User: Which surface of the bacterial PadR N-terminal domain-containing transcription regulator does this nanobody cover?

Target: MTLALRGPFEATLLATVAALGDGASGLDVRRVIAERTGRSYAVGGIYTGLQRLETKGFVVARTDEPRAIRGGRTRRLFSITAIGVRALDDFRHRATLSWSLPSSLTPDPA

Starting nanobody: EVQLVESGGGLVQPGGSLTLSCAASGFTFSKALMAWYRQAPGKKRELVAGIYSERPIAYDDSVKGRFTISRDNAKNSVYLQMNSLRAEDTAVYYCARFDFGAAVGFLWVWGQGTLVTVSS

Predicted starting complex, target first:
């Protein structure tokens, strides 16, 4: 029922988690989105979106060990799942069909 | 510039084994999400296996237990060990790197592909 990305924002969050590699914090996700797109989203919106992705099974989260982050806050770290990778692929396919964008954004082999 | 070069494909008999390799350059390899995809004749390109760092994150159900994805960060390479090959594994295999792109945020960067044919 809720096994799809709702729209561009959820897709951007999930893709950013995938691009950051294993164990992305919400603050890192926010920073990369701002660096790559020029858009600065509210921190609360980032975490709400990541929680929705976790509920859908597209990411898993773990908590950093408190002693590994001396003097810092405990952080949740997110990693994409197999279901998440497939959700990104499905979203890209649907977006290509729904948009006038050329398929050159995802080159096909000759 | 980002480049991915697959190798190791060929003709193999059912039950045989192959190791595919993907040499990567032009990016910070050690944290990138890497994957193998395959495209059989008349089918869309589909995920075979994915890997973060040195931790596999996905295998397609049809290859679970037969294929193993791994990476060697010192050599900037990703591997796919394929055992117990079947005719249905015949496909062009693509190494892929996930990349953050424009506002919608996702592209796979593909290699040229390497053909695996499983036939008697």
């Amino acid at each position: 029922m809720t096994l799809a990305l709702r729209g561009p924002f959820e897709a951007t969050l999930l893709a950013t988690v995938a691009a950051l590699g294993d164990g992305a914090s919400g603050l890192d996700v926010r920073r990369v989105i701002a660096e790559r797109t020029g858009r600065s989203y509210a921190v609360g919106g980032i975490y709400t979106g990541l929680q929705r992705l976790e509920t859908k099974g597209f990411v898993v989260a773990r908590t950093d060990e408190p002693r590994a982050i001396r003097g810092g806050r405990t952080r949740r770290l997110f990693s994409i799942t197999a279901i998440g990778v497939r959700a990104l692929d499905d979203f890209r396919h649907r977006a290509t069909l729904s948009w006038s964008l050329p398929s050159s954004l995802t080159p096909d082999p000759a | 510039e980002v480049q991915l070069v697959e190798s190791g494909g060929g003709l193999v008999q059912p039950g045989g084994s192959l190791t595919l390799s993907c040499a990567a350059s032009g990016f910070t390899f050690s944290k990138a999400l890497m994957a193998w995809y395959r495209q059989a004749p008349g089918k869309k390109r589909e995920l075979v296996a994915g890997i973060y760092s040195e931790r596999p994150i996905a295998y397609d159900d049809s290859v679970k237990g037969r294929f193993t994805i791994s990476r060697d960060n010192a050599k900037n390479s990703v591997y796919l060990q394929m055992n117990s090959l079947r005719a249905e594994d015949t496909a062009v295999y693509y190494c892929a790197r996930f990349d953050f792109g424009a506002a919608v945020g996702f592209l796979w960067v593909w290699g040229q592909g390497t053909l695996v044919t499983v036939s008697s």

Advisor: A largely helical face, with a nonpolar patch around target Ala15 and Leu88 bordered by Asp22, Arg36, Asp89 and Arg92. All structures and outcomes here are computed and would need experimental confirmation. Numbering is sequential along each chain. Mutated residues are always the binder's, and their contact partners the target's.

User: Arg55 forms a salt bridge with Asp22, and Phe100 touches Thr12, Ile33, Arg36 and Thr37. What's the outcome of Arg55 to Gly with Phe100 to Leu?

Advisor: No meaningful predicted shift, so the starting design stays. The binder repositions, losing that bridge while its Asp60 gains one with target Arg86, perhaps in compensation.

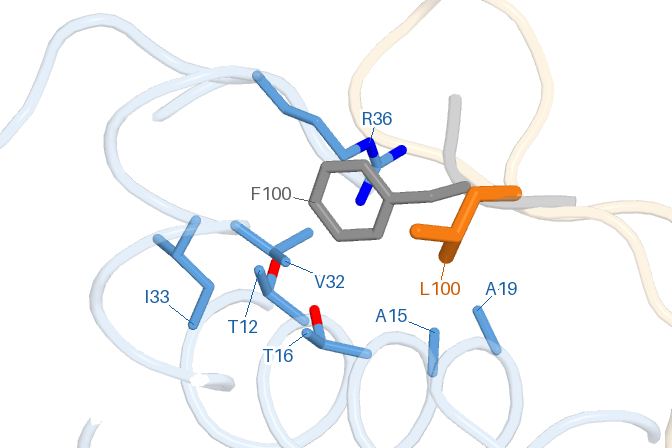
Phe100 (gray) to Leu (orange), with target residues including Ala15, Ala19 and Arg36 in blue. Here and below, any dashes link polar atoms that lie close in one sampled model; the discussion ignores those that don't recur across predictions.

User: Phe106 touches Ala11, Ala15, Leu88, Phe91 and Arg92. Would Phe106 to Tyr with Phe100 to Leu bind any differently?

Advisor: Yes, more strongly by prediction, making this the best design so far. In a shifted pose, Leu100 rests against Ala15, Ala19 and Arg36, Tyr106 hydrogen-bonds to the backbones of Leu88 and Arg92, and binder Asp60 pairs with Arg86. Either mutation could be responsible.

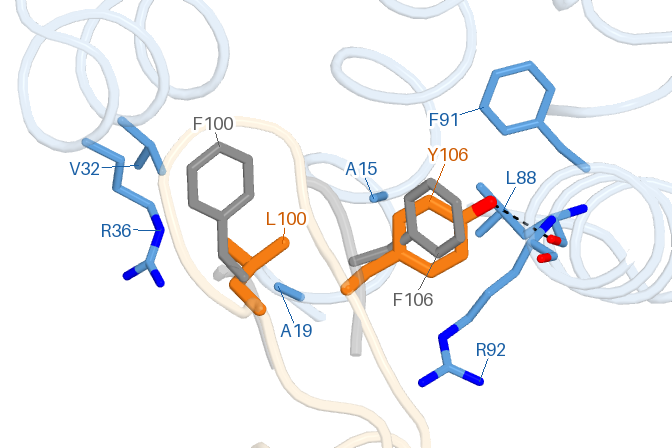
Phe100 to Leu and Phe106 to Tyr, near target Ala15, Arg36 and Leu88.

User: Leu100 and Gly101 both hydrogen-bond to Arg36 through their backbones. Is Leu100 to Val with Gly101 to Gln predicted to be an improvement?

Advisor: No, a step backward. Both bonds disappear, possibly because branched valine or the loss of flexible glycine reshapes the CDR3 loop.

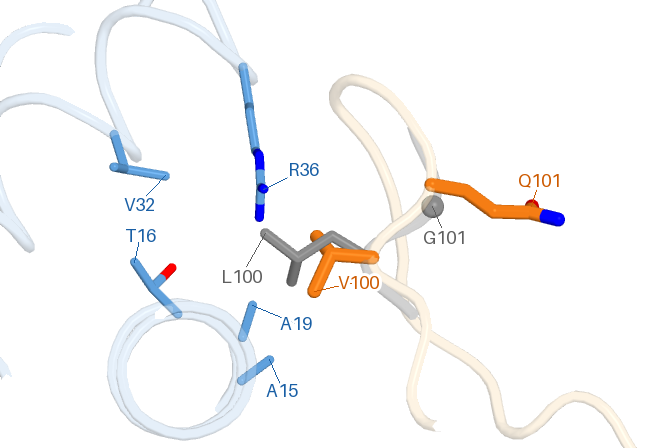
Leu100 to Val and Gly101 to Gln, near target Ala19 and Arg36.

User: Phe98 covers Ala15, Ala18, Ala19 and Leu88. What would you anticipate from Phe98 to Met with Gly101 to Tyr?

Advisor: A large predicted decline, with no reliable binding arrangement. The nonpolar patch may need the flat ring, or the loop may not accommodate tyrosine.

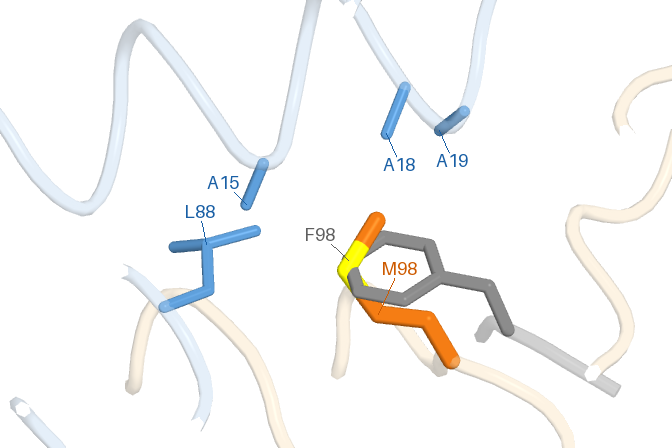
Phe98 to Met, near target Ala15, Ala18 and Leu88.

User: Suppose Leu100 to Glu, beside Arg36, and Tyr106 to Val, beside Leu88 and Arg92, were present. Would this be a poorer binder?

Advisor: Yes, a poorer one is predicted. Glu100 gains a salt bridge with Arg36 but leaves the alanines, and Val106 makes no lasting contact. The charge pair apparently cannot replace the lost packing.

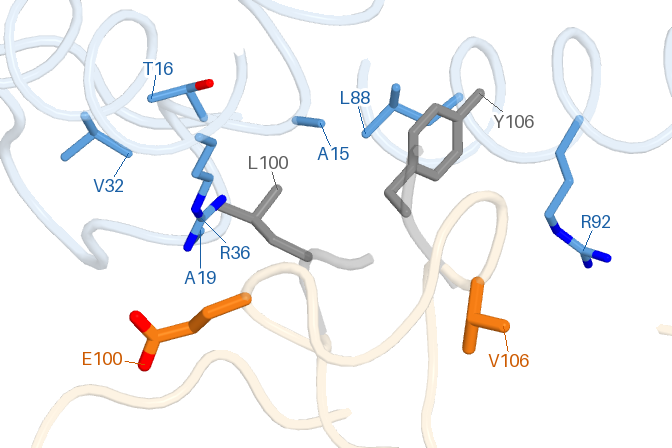
Leu100 to Glu and Tyr106 to Val, near target Arg36, Leu88 and Arg92.

User: Leu107 only grazes Arg92, which Tyr106 lies against. What comes of Tyr106 to Lys with Leu107 to Asp?

Advisor: A large reduction in predicted binding, leaving the binder's placement uncertain. Losing the ring and putting charges near a nonpolar patch are both plausible costs.

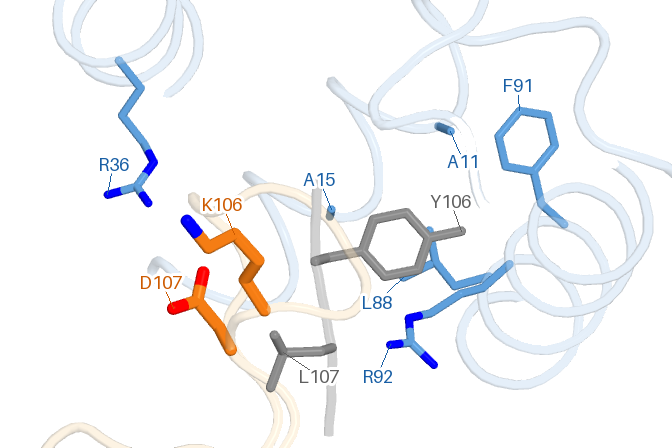
Tyr106 to Lys and Leu107 to Asp, overlaid on the earlier pose near target Leu88 and Arg92.

User: Phe98 and Tyr106 share Ala15 and Leu88. Would Phe98 to Leu with Tyr106 to His change binding?

Advisor: Yes, it is predicted to be far weaker, and no convincing complex emerges. The smaller side chains may leave the patch poorly covered.

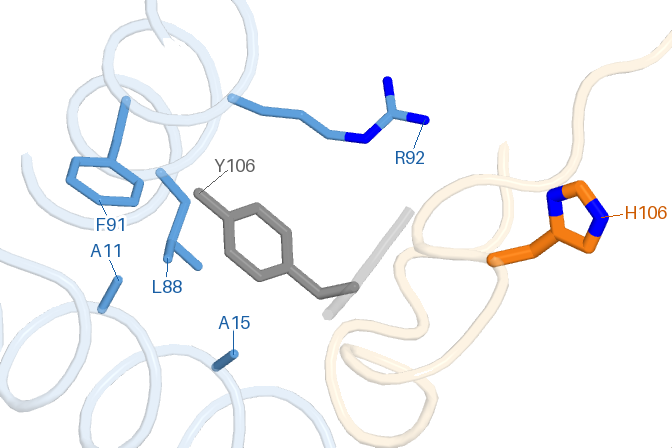
Tyr106 to His, overlaid on the earlier pose near target Leu88 and Arg92.

User: Val104 brushes Thr12 and Thr37. Is Val104 to Leu, with Phe98 to Arg on the alanine patch, an improvement?

Advisor: No, a large predicted step backward, without a dependable pose. Burying arginine's charge among nonpolar residues is a likely cause, though its effect isn't isolated.

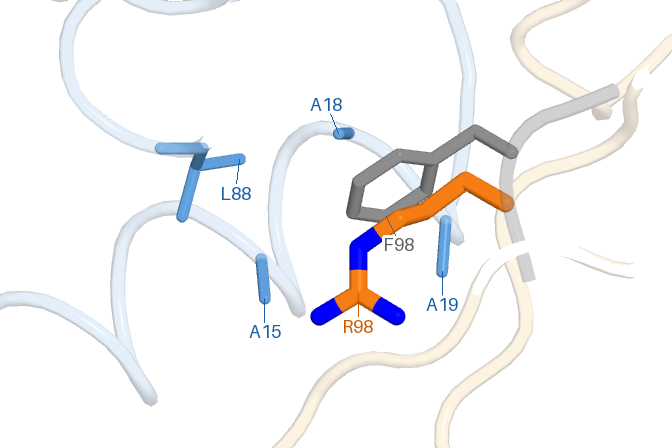
Phe98 to Arg, near target Ala15, Ala19 and Leu88.

User: In CDR2, Tyr52 meets Ala18, Gly21, Asp22 and Ile80. What would you expect from Tyr52 to Gln with Leu100 to Phe?

Advisor: A predicted decline. Gln52 keeps a hydrogen bond to Ala18's backbone but loses packing against Ala18 and Ile80. Phe100 retains leucine's contacts, so the missing ring at 52 may matter more.

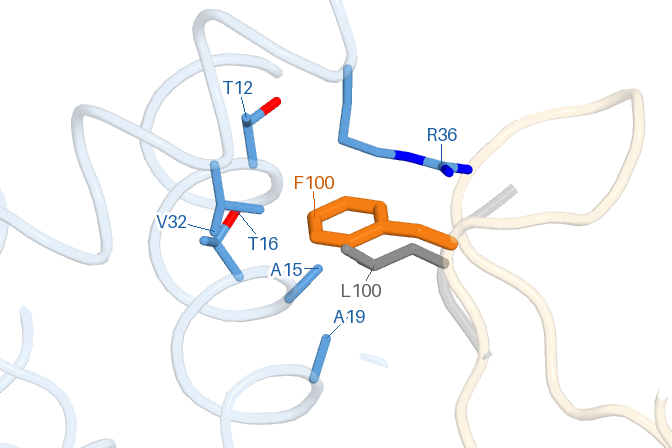
Leu100 to Phe, near target Ala19, Val32 and Arg36.

User: Glu54 has no stable contact, and Val104 only marginal ones. Would Glu54 to Arg with Val104 to Phe make a poorer binder?

Advisor: No, a better one by prediction, and both mutations carry forward. Phe104 reaches Thr12, Thr37 and Arg39, probably outweighing Leu100's lost bond to Arg36. Arg54 finds no steady partner, though its charge could contribute.

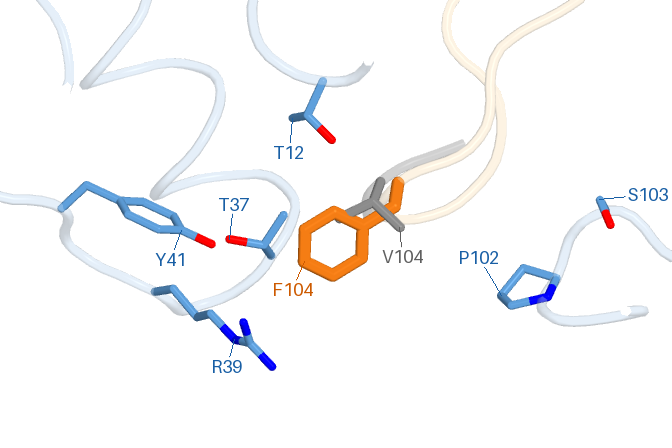
Val104 to Phe, near target Thr12, Thr37 and Arg39.

User: Arg55 pairs with Asp22 but sits near the similarly charged Arg62, while Tyr106 bonds to Leu88 and Arg92. What's the outcome of Arg55 to Lys with Tyr106 to Phe?

Advisor: A reduction in predicted binding. Lys55 keeps the salt bridge, while Phe106 packs without the hydrogen bonds, suggesting that tyrosine's hydroxyl is useful.

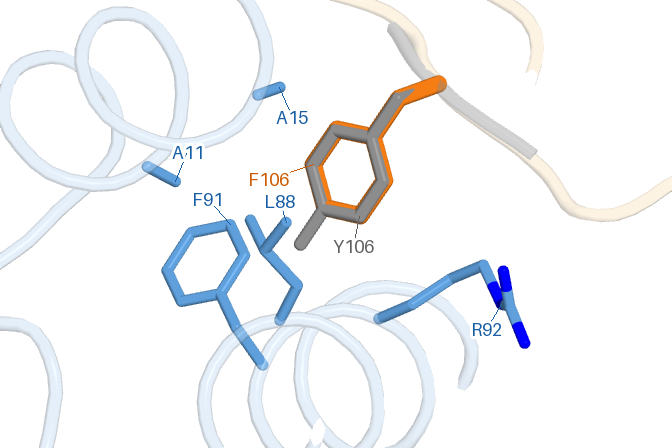
Tyr106 to Phe, near target Leu88, Phe91 and Arg92.

User: Gly105 skims Arg36, and Trp108 touches Val85 and hydrogen-bonds to Asp89. Would Gly105 to Trp with Trp108 to Leu bind differently?

Advisor: Yes, far more weakly by prediction, with no trustworthy placement. Tryptophan may crowd the loop at 105, and leucine's side chain cannot bond to Asp89.

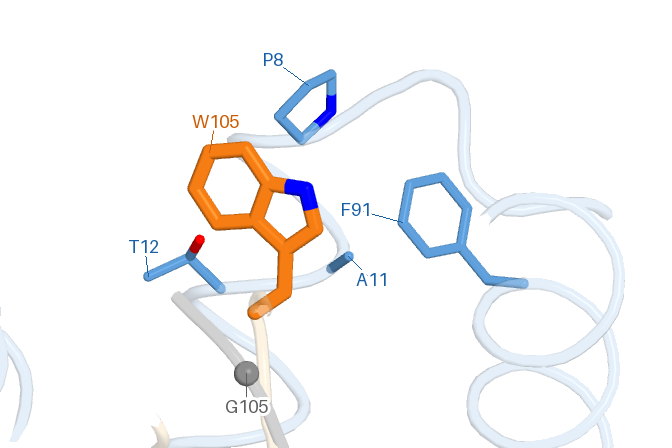
Gly105 to Trp, near target Ala11, Thr12 and Phe91.

User: Tyr52 now touches Gly21, Asp22 and Ile80, while Ala102 hardly reaches target Arg36 and Pro102. Is Tyr52 to Phe with Ala102 to Gly predicted to help?

Advisor: Yes, and it becomes the best design so far. Phe52 keeps those contacts without a hydroxyl. Gly102 has no steady partner but may let the loop resettle: binder Phe104 gains Phe91 and Arg92, and Leu100 regains its Arg36 bond as positions 101 and 103 lose theirs.

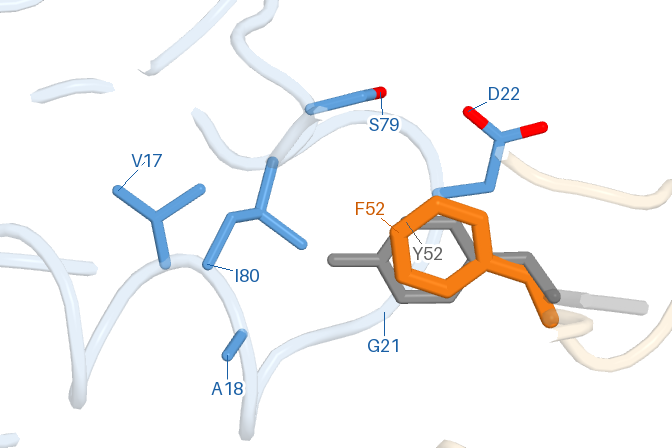
Tyr52 to Phe, near target Gly21, Asp22 and Ile80.

User: Leu100 bonds to Arg36, which Gly101 now just grazes. What would you anticipate from Leu100 to Ile with Gly101 to Gln?

Advisor: A predicted decline. The Arg36 bond passes to binder Gly102, and Phe104 leaves Phe91, Arg92 and Ala95 for Thr37. Either mutation might push the loop into this apparently poorer arrangement.

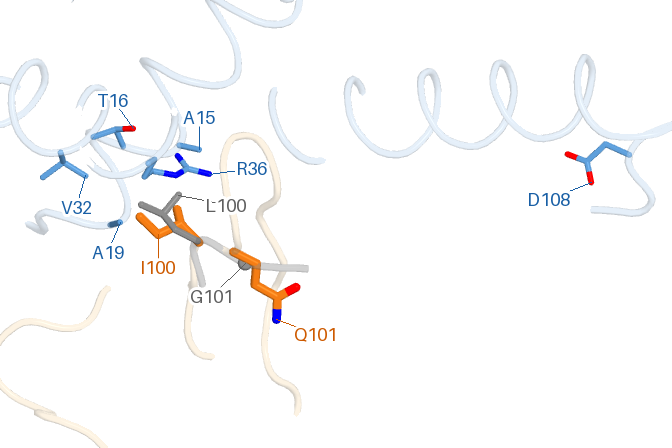
Leu100 to Ile and Gly101 to Gln, near target Ala15 and Arg36.

User: Ala58 touches Ala82, and Leu107 still skims Arg92. Suppose Ala58 to Met and Leu107 to Gly were present. Would binding suffer?

Advisor: No, it is predicted to be about as good, and neither is kept. Met58 adds Thr81 and Val85, a gain that may be small or offset by Gly107.

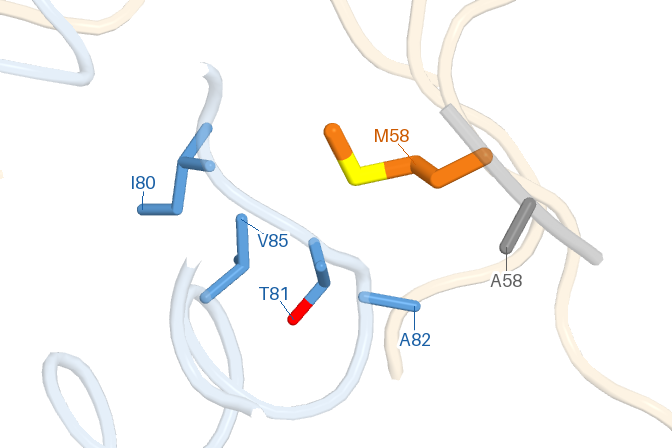
Ala58 to Met, near target Thr81, Ala82 and Val85.

User: Pro56 has no lasting contact. What results from Pro56 to Thr with Ala58 to Met?

Advisor: A predicted improvement, giving a new best design so far. Binder Thr56 and Ser53 both hydrogen-bond to Asp22, and Met58 spans Ile80, Thr81, Ala82 and Val85. Since methionine brings no net gain alongside Gly107, the new bonds plausibly contribute.

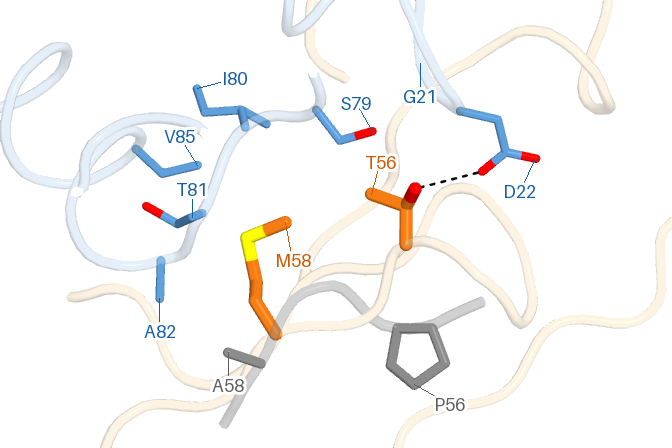
Ala58 to Met and Pro56 to Thr, near target Asp22, Ile80 and Val85.

User: Ser53 bonds to Asp22, and Leu100's backbone to Arg36. Would Ser53 to Leu with Leu100 to Pro alter binding?

Advisor: Yes, predicted binding is far weaker, with no well-defined complex. Leucine lacks serine's hydroxyl, and proline may distort CDR3.

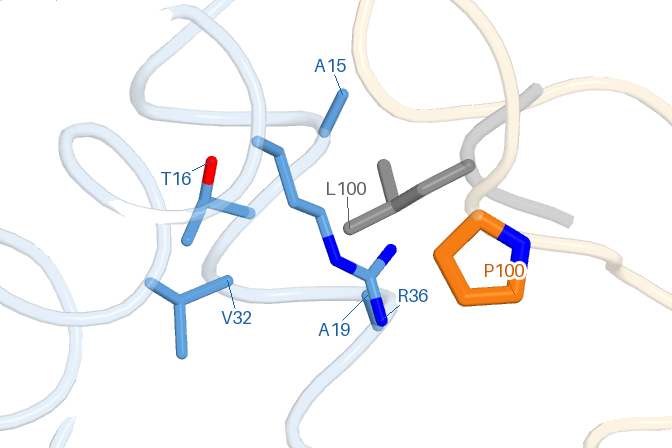
Leu100 to Pro, near target Ala15, Ala19 and Arg36.

User: Gly105's backbone now also bonds to Arg36. Is Leu100 to Phe with Gly105 to Ile an improvement?

Advisor: No, a predicted step backward. The pose shifts, both Arg36 bonds vanish, and binder Phe104 loses Phe91, Arg92 and Ala95. Added bulk probably displaces the loop.

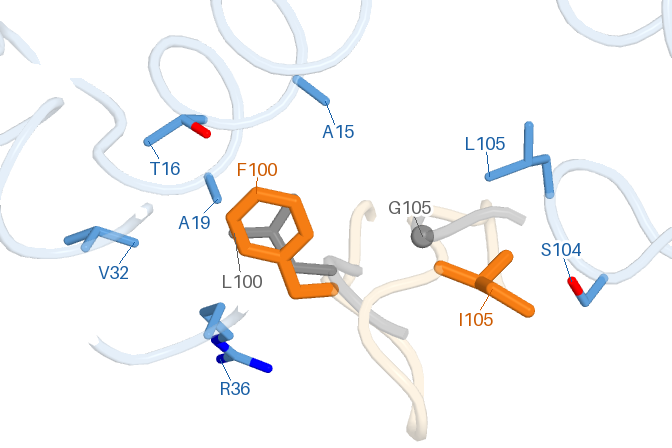
Leu100 to Phe and Gly105 to Ile, near target Ala15 and Arg36.

User: Which design is best overall?

Advisor: The one combining Tyr52 to Phe, Glu54 to Arg, Pro56 to Thr, Ala58 to Met, Phe100 to Leu, Ala102 to Gly, Val104 to Phe and Phe106 to Tyr. It is predicted to bind far better than the start, with a confidently modelled interface.

Final nanobody: EVQLVESGGGLVQPGGSLTLSCAASGFTFSKALMAWYRQAPGKKRELVAGIFSRRTIMYDDSVKGRFTISRDNAKNSVYLQMNSLRAEDTAVYYCARFDLGGAFGYLWVWGQGTLVTVSS

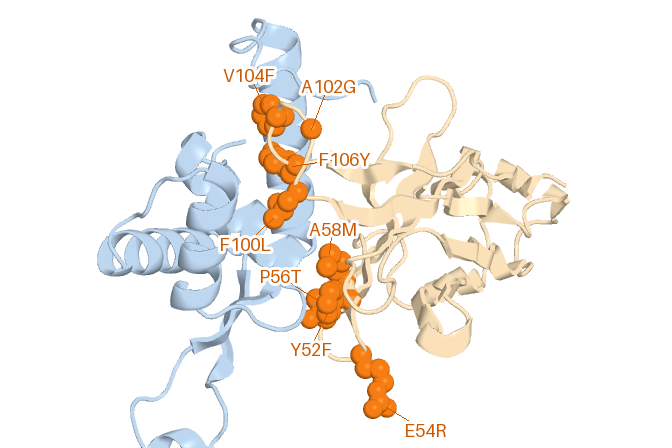
The final complex, with the target pale blue, the binder pale orange and mutated side chains as orange spheres.

User: What does this target want from a binder?

Advisor: The predictions favor nonpolar cover for target Ala15, Ala19 and Leu88, supplied by binder Phe98, Leu100 and Tyr106, the last adding hydrogen bonds. Binder rings at 52 and 104 and methionine at 58 extend the packing.

Around that core, they favor polar partners for the target's charges: binder Ser53 and Thr56 for Asp22, Tyr37 and Trp108 for Asp89, Asp60 for Arg86, and the CDR3 backbone for Arg36.

They disfavor charged or smaller side chains at binder 98 and 106, replacing Leu100 or Trp108, and bulk in place of Ser53, Gly101 or Gly105. Because the mutations come in pairs, these individual preferences remain inferences.